Mutations in a minibinder against an archaeal adenylate cyclase

The target, a class IV adenylate cyclase from Thermoprotei: MLSWNNIEGSGLLESIEIEVKIKPKASPKYIKEKLSSHGSIFLYKVLEKDVYWQHPCRDFVKTDEALRTRVMIKDEGVEECILTYKGPRQKSVFKKREEIEVHADNCVKLGKLLEQLGFVKVATIVKDREYYRLDNCLVSLDLVKDLGFFVEIECSERDIERVLRALDIDYIVVEETYLELMLKKAKKKANTI

The starting binder, of 63 residues: MSEEMLEFEEVVQDFIDAYEYRKKQRKENGEGDDEEEEEEEEEEFERMMNSYKESFLKQEAQQ

Predicted starting complex, target first:
């Protein structure tokens, strides 16, 4: 998606992602009002279906890597398909990891290509997402099917702290990725008597 | 029906299921008492899904 580390003129550059995920105790409506009062700019709404893939020979759970194909449906039904690699999380106050993204023409065929190479689907995450820009930060309000509502803030570590103070809400920092949360939920459901 | 059509319909169904989840979460949070807003959101979702389906069918017809 949008990255502050991208070099203009290409859209397929490597970047370092720095973000925080929070589970707010305030309603989505209240959060939107706080963002607006601080001069945020609404960017767009998007529906996202993410499929996460496991490498045939490299255990991404052990290496802390991720490979994801994303179908994005924006306003007016415009579809985008994105393949994203995320490297291991680096030691930092907030989540910091290498991210490499490539746009593709067809996510169905992309998934079939990965299957032919031996990749296996491990989870699907579907979310309704709204993006806002506040200063130099990208803020997303995420309603994630079966996981609930979250807010993500992506920018420099200092700017993340500033946005959190501006929201002035109670929240829990969520260290897990959506993939980790979904896998935990699936494991808990399978163990229920 | 082609395998591509079946996989496409699965994507559409997954978004429909997520939209139903959103409506359920809204009611559980006590936010579901604005009928005009709910109607506008449903119309927007339906427009988005219809446009997505039309785009897919157009691509299939060009093969």
């Amino acid at each position: 998606m949008l990255s502050w580390n991208n070099i203009e003129g290409s859209g397929l550059l490597e970047s370092i992602e720095i973000e925080v995920k929070i589970k707010p105790k305030a309603s989505p409506k209240y959060i939107k009002e706080k963002l607006s009062s601080h001069g945020s700019i609404f960017l767009y709404k998007v529906l996202e279906k993410d499929v996460y893939w496991q490498h045939p020979c490299r255990d991404f759970v052990k290496t802390d890597e991720a490979l994801r194909t994303r179908v994005m449906i924006k306003d007016e039904g415009v579809e985008e398909c994105i393949l994203t690699y995320k490297g291991p999380r680096q030691k930092s106050v907030f989540k910091k990891r290498e991210e490499i993204e490539v746009h593709a023409d067809n996510c169905v065929k992309l998934g079939k290509l990965l299957e032919q190479l031996g990749f296996v689907k491990v989870a699907t995450i579907v979310k309704d997402r709204e993006y806002y820009r506040l200063d130099n930060c990208l803020v997303s309000l995420d309603l994630v099917k079966d996981l609930g509502f979250f807010v993500e803030i992506e920018c420099s570590e200092r700017d993340i702290e500033r946005v959190l103070r501006a929201l002035d809400i109670d929240y829990i920092v969520v260290e897990e990725t959506y993939l980790e949360l979904m896998l935990k939920k699936a494991k808990k459901k399978a163990n229920t008597i | 029906m082609s395998e591509e059509m079946l996989e496409f319909e699965e994507v559409v169904q997954d978004f429909i299921d997520a939209y139903e989840y959103r409506k359920k979460q809204r009611k559980e949070n006590g936010e579901g008492d604005d009928e005009e807003e709910e109607e506008e959101e449903e119309e927007e979702f339906e427009r988005m899904m219809n446009s997505y389906k039309e785009s897919f069918l157009k691509q299939e017809a060009q093969q």

The site lay mainly on the target's strands, where nonpolar L47, V71, I73, V126 and L143 sat among charged K45, K49, D128 and K145. The binder laid two helices across it. All structures and binding effects here were inferred by computation, not observed. Each candidate was made from the baseline, the best design so far, and replaced it only by improving on it.

The A18L/Y21L candidate had higher predicted affinity than the start and became the baseline. On the first helix, A18 had touched the target's V126 and K145, and leucine also reached K127, D128 and L143. L21 lost the tyrosine's packing along target residues 143 to 146 and its backbone hydrogen bond to G148. Fuller packing at position 18 plausibly outweighed that loss.

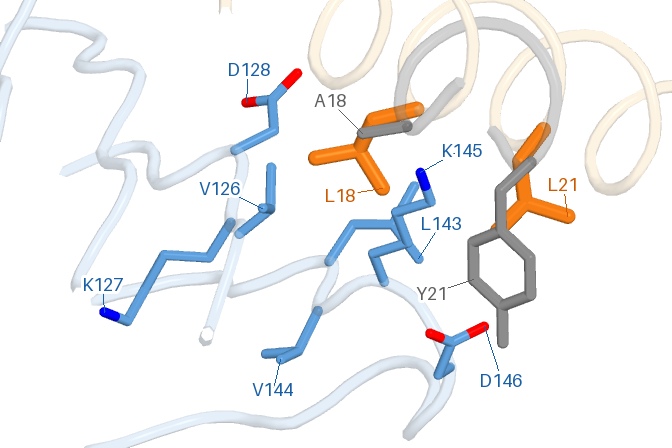
A18L/Y21L beside the target's V126, D128, L143 and K145, with old side chains gray, new ones orange and target residues blue. Throughout, dashed lines are the polar contacts of just the one model drawn; the text counts only contacts that most of the models share.

What E4N/E31D produced was weaker predicted binding. Near the binder's N-terminus, N4 traded packing on the target's V108 for a hydrogen bond to K112. In the loop, D31 still touched the target's K29 but lost its hydrogen bond to S27. Both shorter side chains may have lacked the necessary reach.

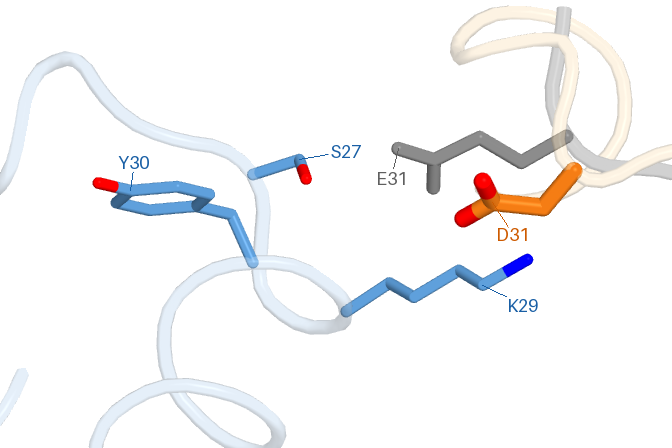
E31D near the target's S27, K29 and Y30.

E44Q/Y52Q was predicted to be far looser than the baseline, and no reliable bound structure emerged. On the second helix, E44 had formed a salt bridge with the target's K45, while Y52 covered V71, I73 and V78. Glutamine supplies neither the charge nor the broad ring, so either mutation could have been responsible.

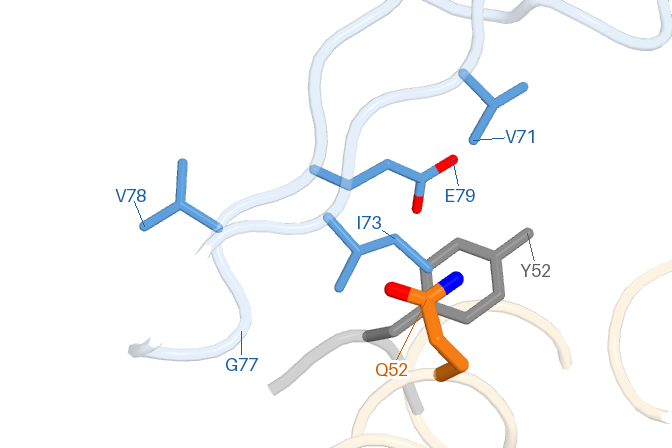
Y52Q with the target's V71, I73 and V78.

The computed affinity of E3Y/L18Y was far lower, with no dependable placement on the target. Binder E3 had paired with the target's K112, and L18 had nestled among V126, D128 and L143. Tyrosine removed the first position's charge and may have been too bulky for the second.

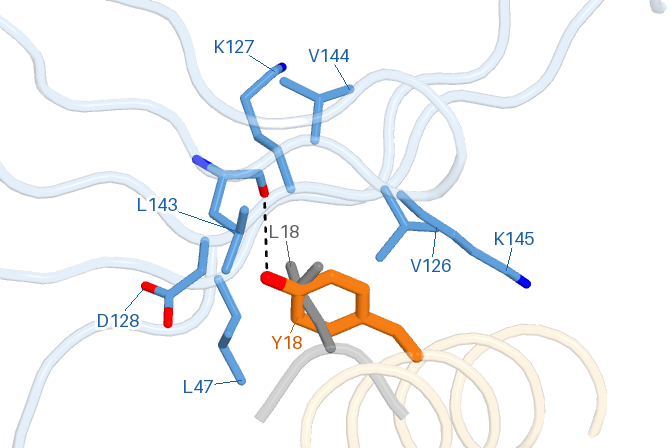
L18Y among the target's V126, D128 and L143.

N29F/E37F left predicted binding about the same, and the baseline stood. At the end of the first helix, F29 lay against the target's A26 and S27, where asparagine had only grazed the surface. F37 lost a faint contact with the target's K29. Aromatic rings apparently offered little at this margin.

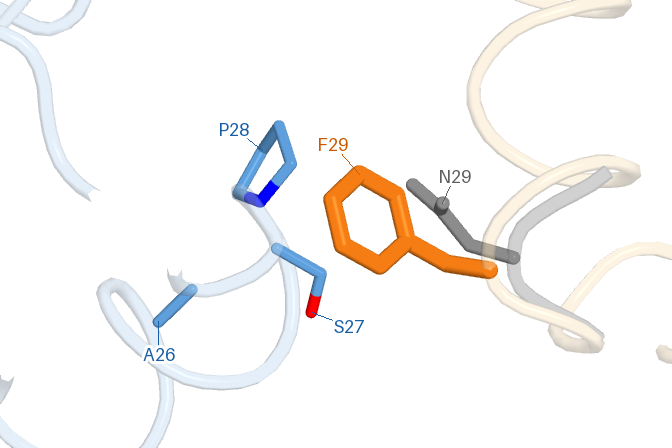
N29F beside the target's A26, S27 and P28.

E4D/Q59H was modelled as looser than the baseline. D4 gained a salt bridge to the target's K112 but left V108, and binder E3 lost its own bridge to that lysine. Near the C-terminus, H59 exchanged a hydrogen bond to the target's D105 backbone for packing on N106. The new ion pair seemingly just displaced an old one.

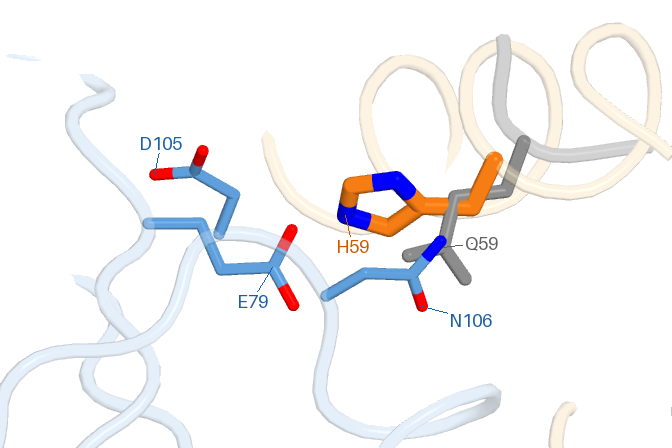
Q59H near the target's D105 and N106, with the earlier binder superimposed on the new pose.

For N29D/E44N, predicted affinity was lower. Binder position 29 still only brushed the target's S27 and P28. Neutral N44 escaped the like charge of the target's D75 but gave up the bridge to K45, and binder R47 lost its bridge to D75. The lost ion pairs probably mattered more than the relieved repulsion.

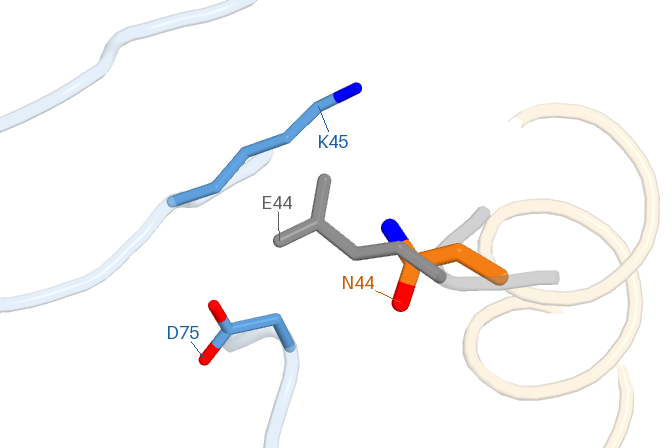
E44N with the target's K45 and D75.

M48I/Y52I produced much weaker predicted binding. Binder M48 had stretched across the target's K45, V46, L47, I73 and K74, whereas isoleucine scarcely reached L47 and I73. I52 kept the target's I73 but lost V71 and V78. Nonpolar character alone was evidently insufficient, since these shorter, branched side chains covered less of the sheet.

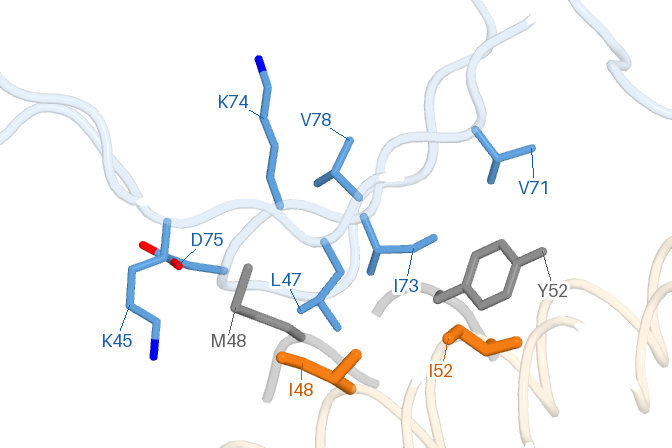
M48I/Y52I over the target's L47, V71, I73 and V78.

L18K/S55N was predicted to be far looser, and its position on the target was uncertain. Lysine put a charge where leucine had packed on the target's V126 and L143, close to K145, a plausibly costly burial. The other mutation replaced a serine that had touched the target's V78 and hydrogen-bonded to E80.

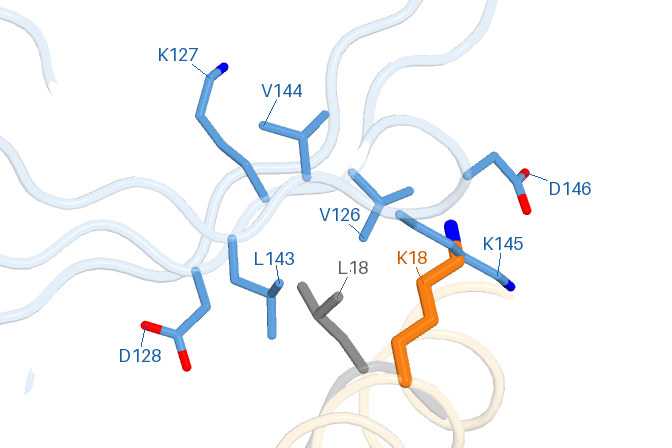
L18K near the target's V126, L143 and K145, with the variant superimposed on the earlier pose.

The modelled affinity of L18H/E37Q/Y52W was far lower, again without a trustworthy complex. Binder E37 had hardly met the target, so suspicion fell on the two packing positions. Histidine is more polar than the leucine it replaced, and tryptophan may have overfilled tyrosine's place on the target's V71, I73 and V78.

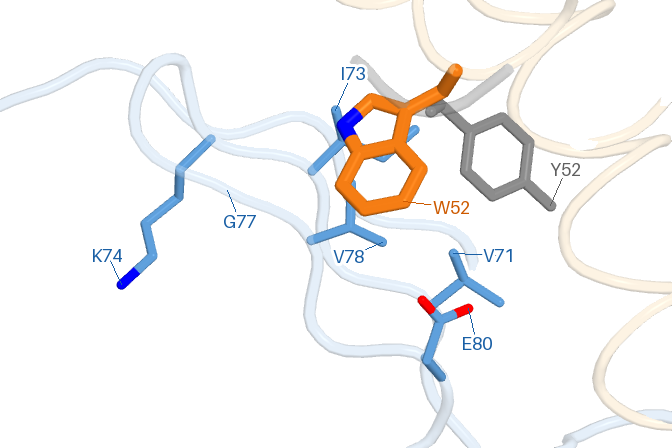
Y52W near the target's V71, I73 and V78, with the variant superimposed on the earlier pose.

What F8Y/R22K/E40R produced was tighter predicted binding, making it the baseline. Binder positions 8 and 40 had no stable target contact before or after. K22 kept arginine's packing on the target's L143 and its bridge to D128, and added a bridge to E130, despite like charges nearby at K32 and K45. Engaging both acids was a plausible source of the gain, though it was not tested alone.

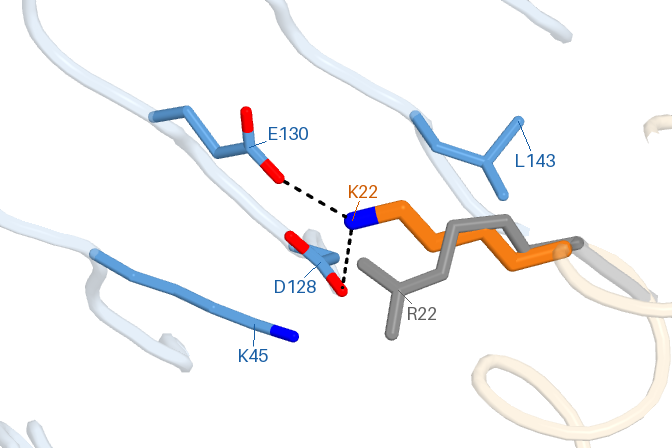
R22K with the target's K45, D128, E130 and L143.

S51K/F56I was predicted to be tighter still and was carried forward. Binder S51 had skimmed the target's G77 and V78, but lysine packed along D75 and E76 and hydrogen-bonded to the D75 backbone. I56 lost only a marginal contact with the target's E80. A long, positive side chain seemed well suited to this acidic loop.

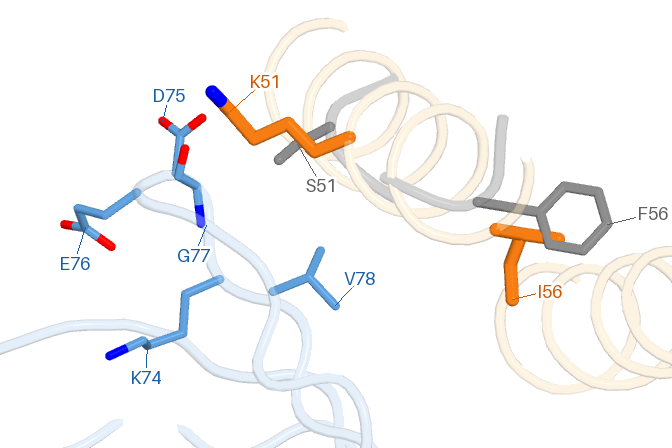
S51K/F56I beside the target's D75, E76 and V78.

Predicted affinity was far lower for N29D/F45E. D29 rested on the target's S27. Binder F45 had packed on the target's L47, whereas glutamate paired with K45 and sat near the like charge of D128. Binder E44 lost its own bridge to K45, so nonpolar packing was apparently surrendered for no net gain in ion pairing.

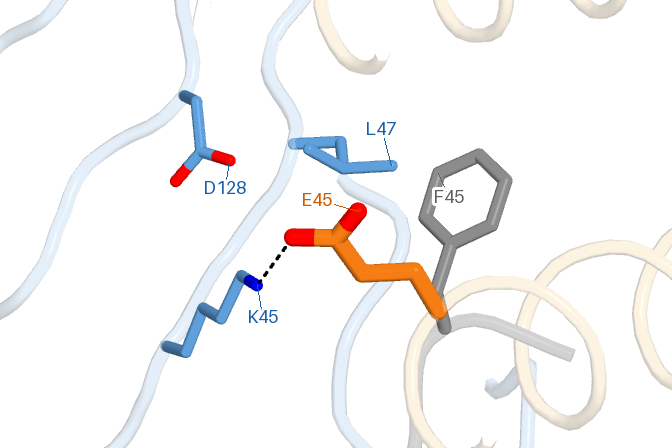
F45E with the target's K45, L47 and D128.

E10Q/K22M produced much weaker computed binding. On the first helix, Q10 lost the salt bridge to the target's K49. M22 still packed on the target's L143 but could not pair with D128 or E130. Preserving side-chain length without charge seemed inadequate at one or both positions.

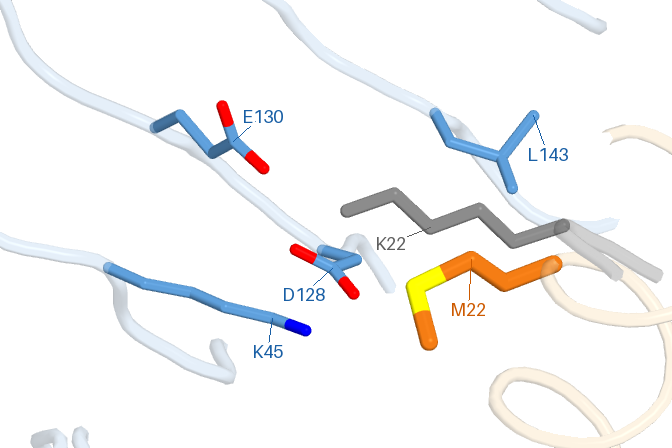
K22M with the target's D128, E130 and L143.

E4R/E7Q/S55E was expected to be looser than the baseline. R4 left the target's V108 and bridged to E80, while Q7 kept V108 and also hydrogen-bonded to E80. E55 stayed on the target's V78 but lost serine's bond to E80, and binder M49 lost contact with I73. The new polar contacts apparently did not repay these losses.

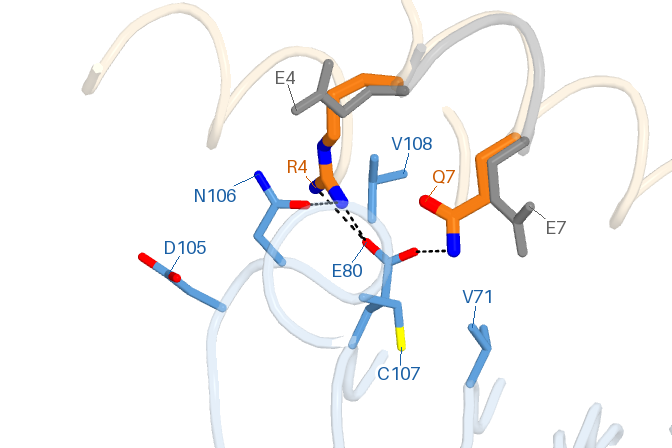
E4R/E7Q near the target's E80, N106 and V108.

The predicted affinity of E10K/K22I/Q59D was far lower. K10 replaced an acid that had paired with the target's K49, and D59 lost contact with N106. I22 packed on the target's D128 and L143 but formed no salt bridges, which again suggested that charge pairing along the first helix mattered.

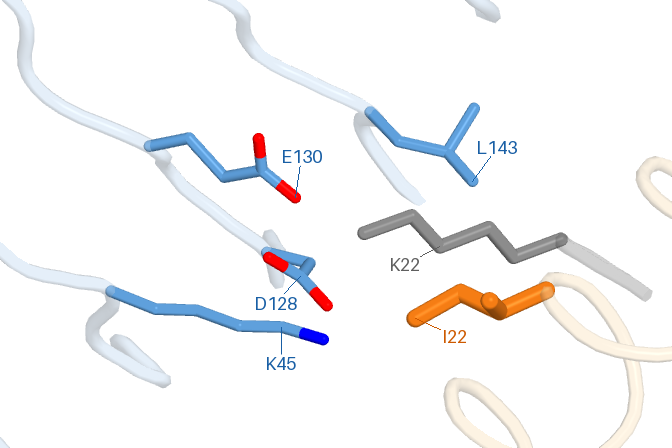
K22I with the target's D128, E130 and L143.

What E3K/E4S/L21I produced was weaker modelled binding. K3 lost the bridge to the target's K112, as might follow from their like charges. S4 hydrogen-bonded to K112 but left N106 and V108, and I21 slipped off the target's L143. Every replacement of binder E4 had given up its V108 contact, though always alongside other mutations.

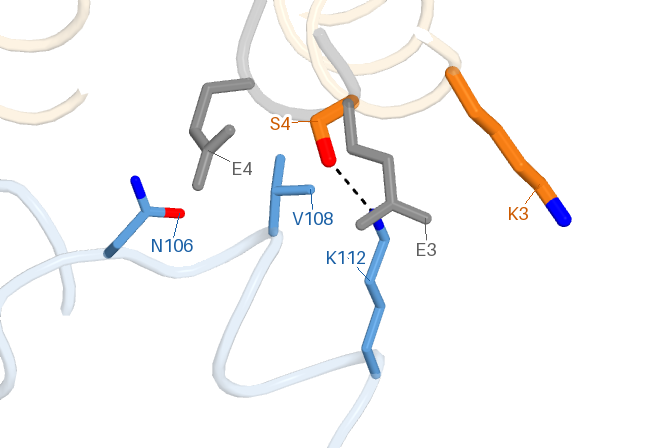
E3K/E4S near the target's N106, V108 and K112.

F15L/K22I/F45A was predicted to be far looser than the baseline. Binder F15 had spanned the target's L47, E48, K49, I73 and V126, whereas leucine kept only L47. A45 no longer reached the target's L47, and I22 again lacked the bridges to D128 and E130. Central packing and ion pairing were lost together, so their shares could not be separated.

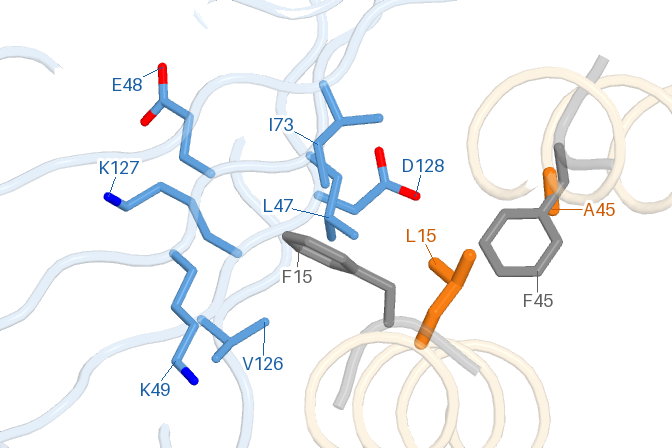
F15L/F45A over the target's L47, K49, I73 and V126.

The best design combined A18L/Y21L, F8Y/R22K/E40R and S51K/F56I. It had a confidently modelled interface and was predicted to bind far better than the start.

Its sequence: MSEEMLEYEEVVQDFIDLYELKKKQRKENGEGDDEEEEEREEEEFERMMNKYKESILKQEAQQ

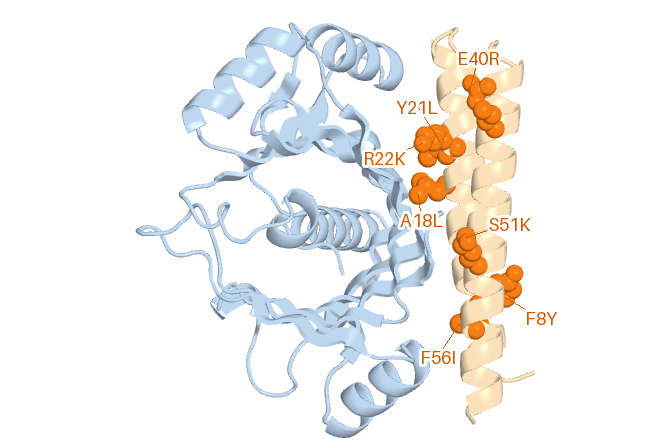
The final complex, with the target pale blue, the binder pale orange and side chains that differ from the start as orange spheres.

The predictions favored broad nonpolar coverage of the target's sheet: binder F15, F45 and M48 around L47, Y52 over V71, I73 and V78, and L18 between V126 and L143. Around this center they favored complementary charges, with binder acids E3, E10, D14, D17 and E44 facing the target's K112, K49, K145 and K45. Lysine suited binder position 22, opposite D128 and E130, and position 51, along the D75 loop, while glutamate at position 4 kept contact with the target's V108.

They disfavored smaller side chains at binder positions 15, 45, 48 and 52, tryptophan at 52, aromatic or charged residues at 18, and loss of charge at 3, 10, 22 or 44. Because mutations always came in groups, these preferences remained inferences, but new polar contacts generally failed to compensate for lost packing.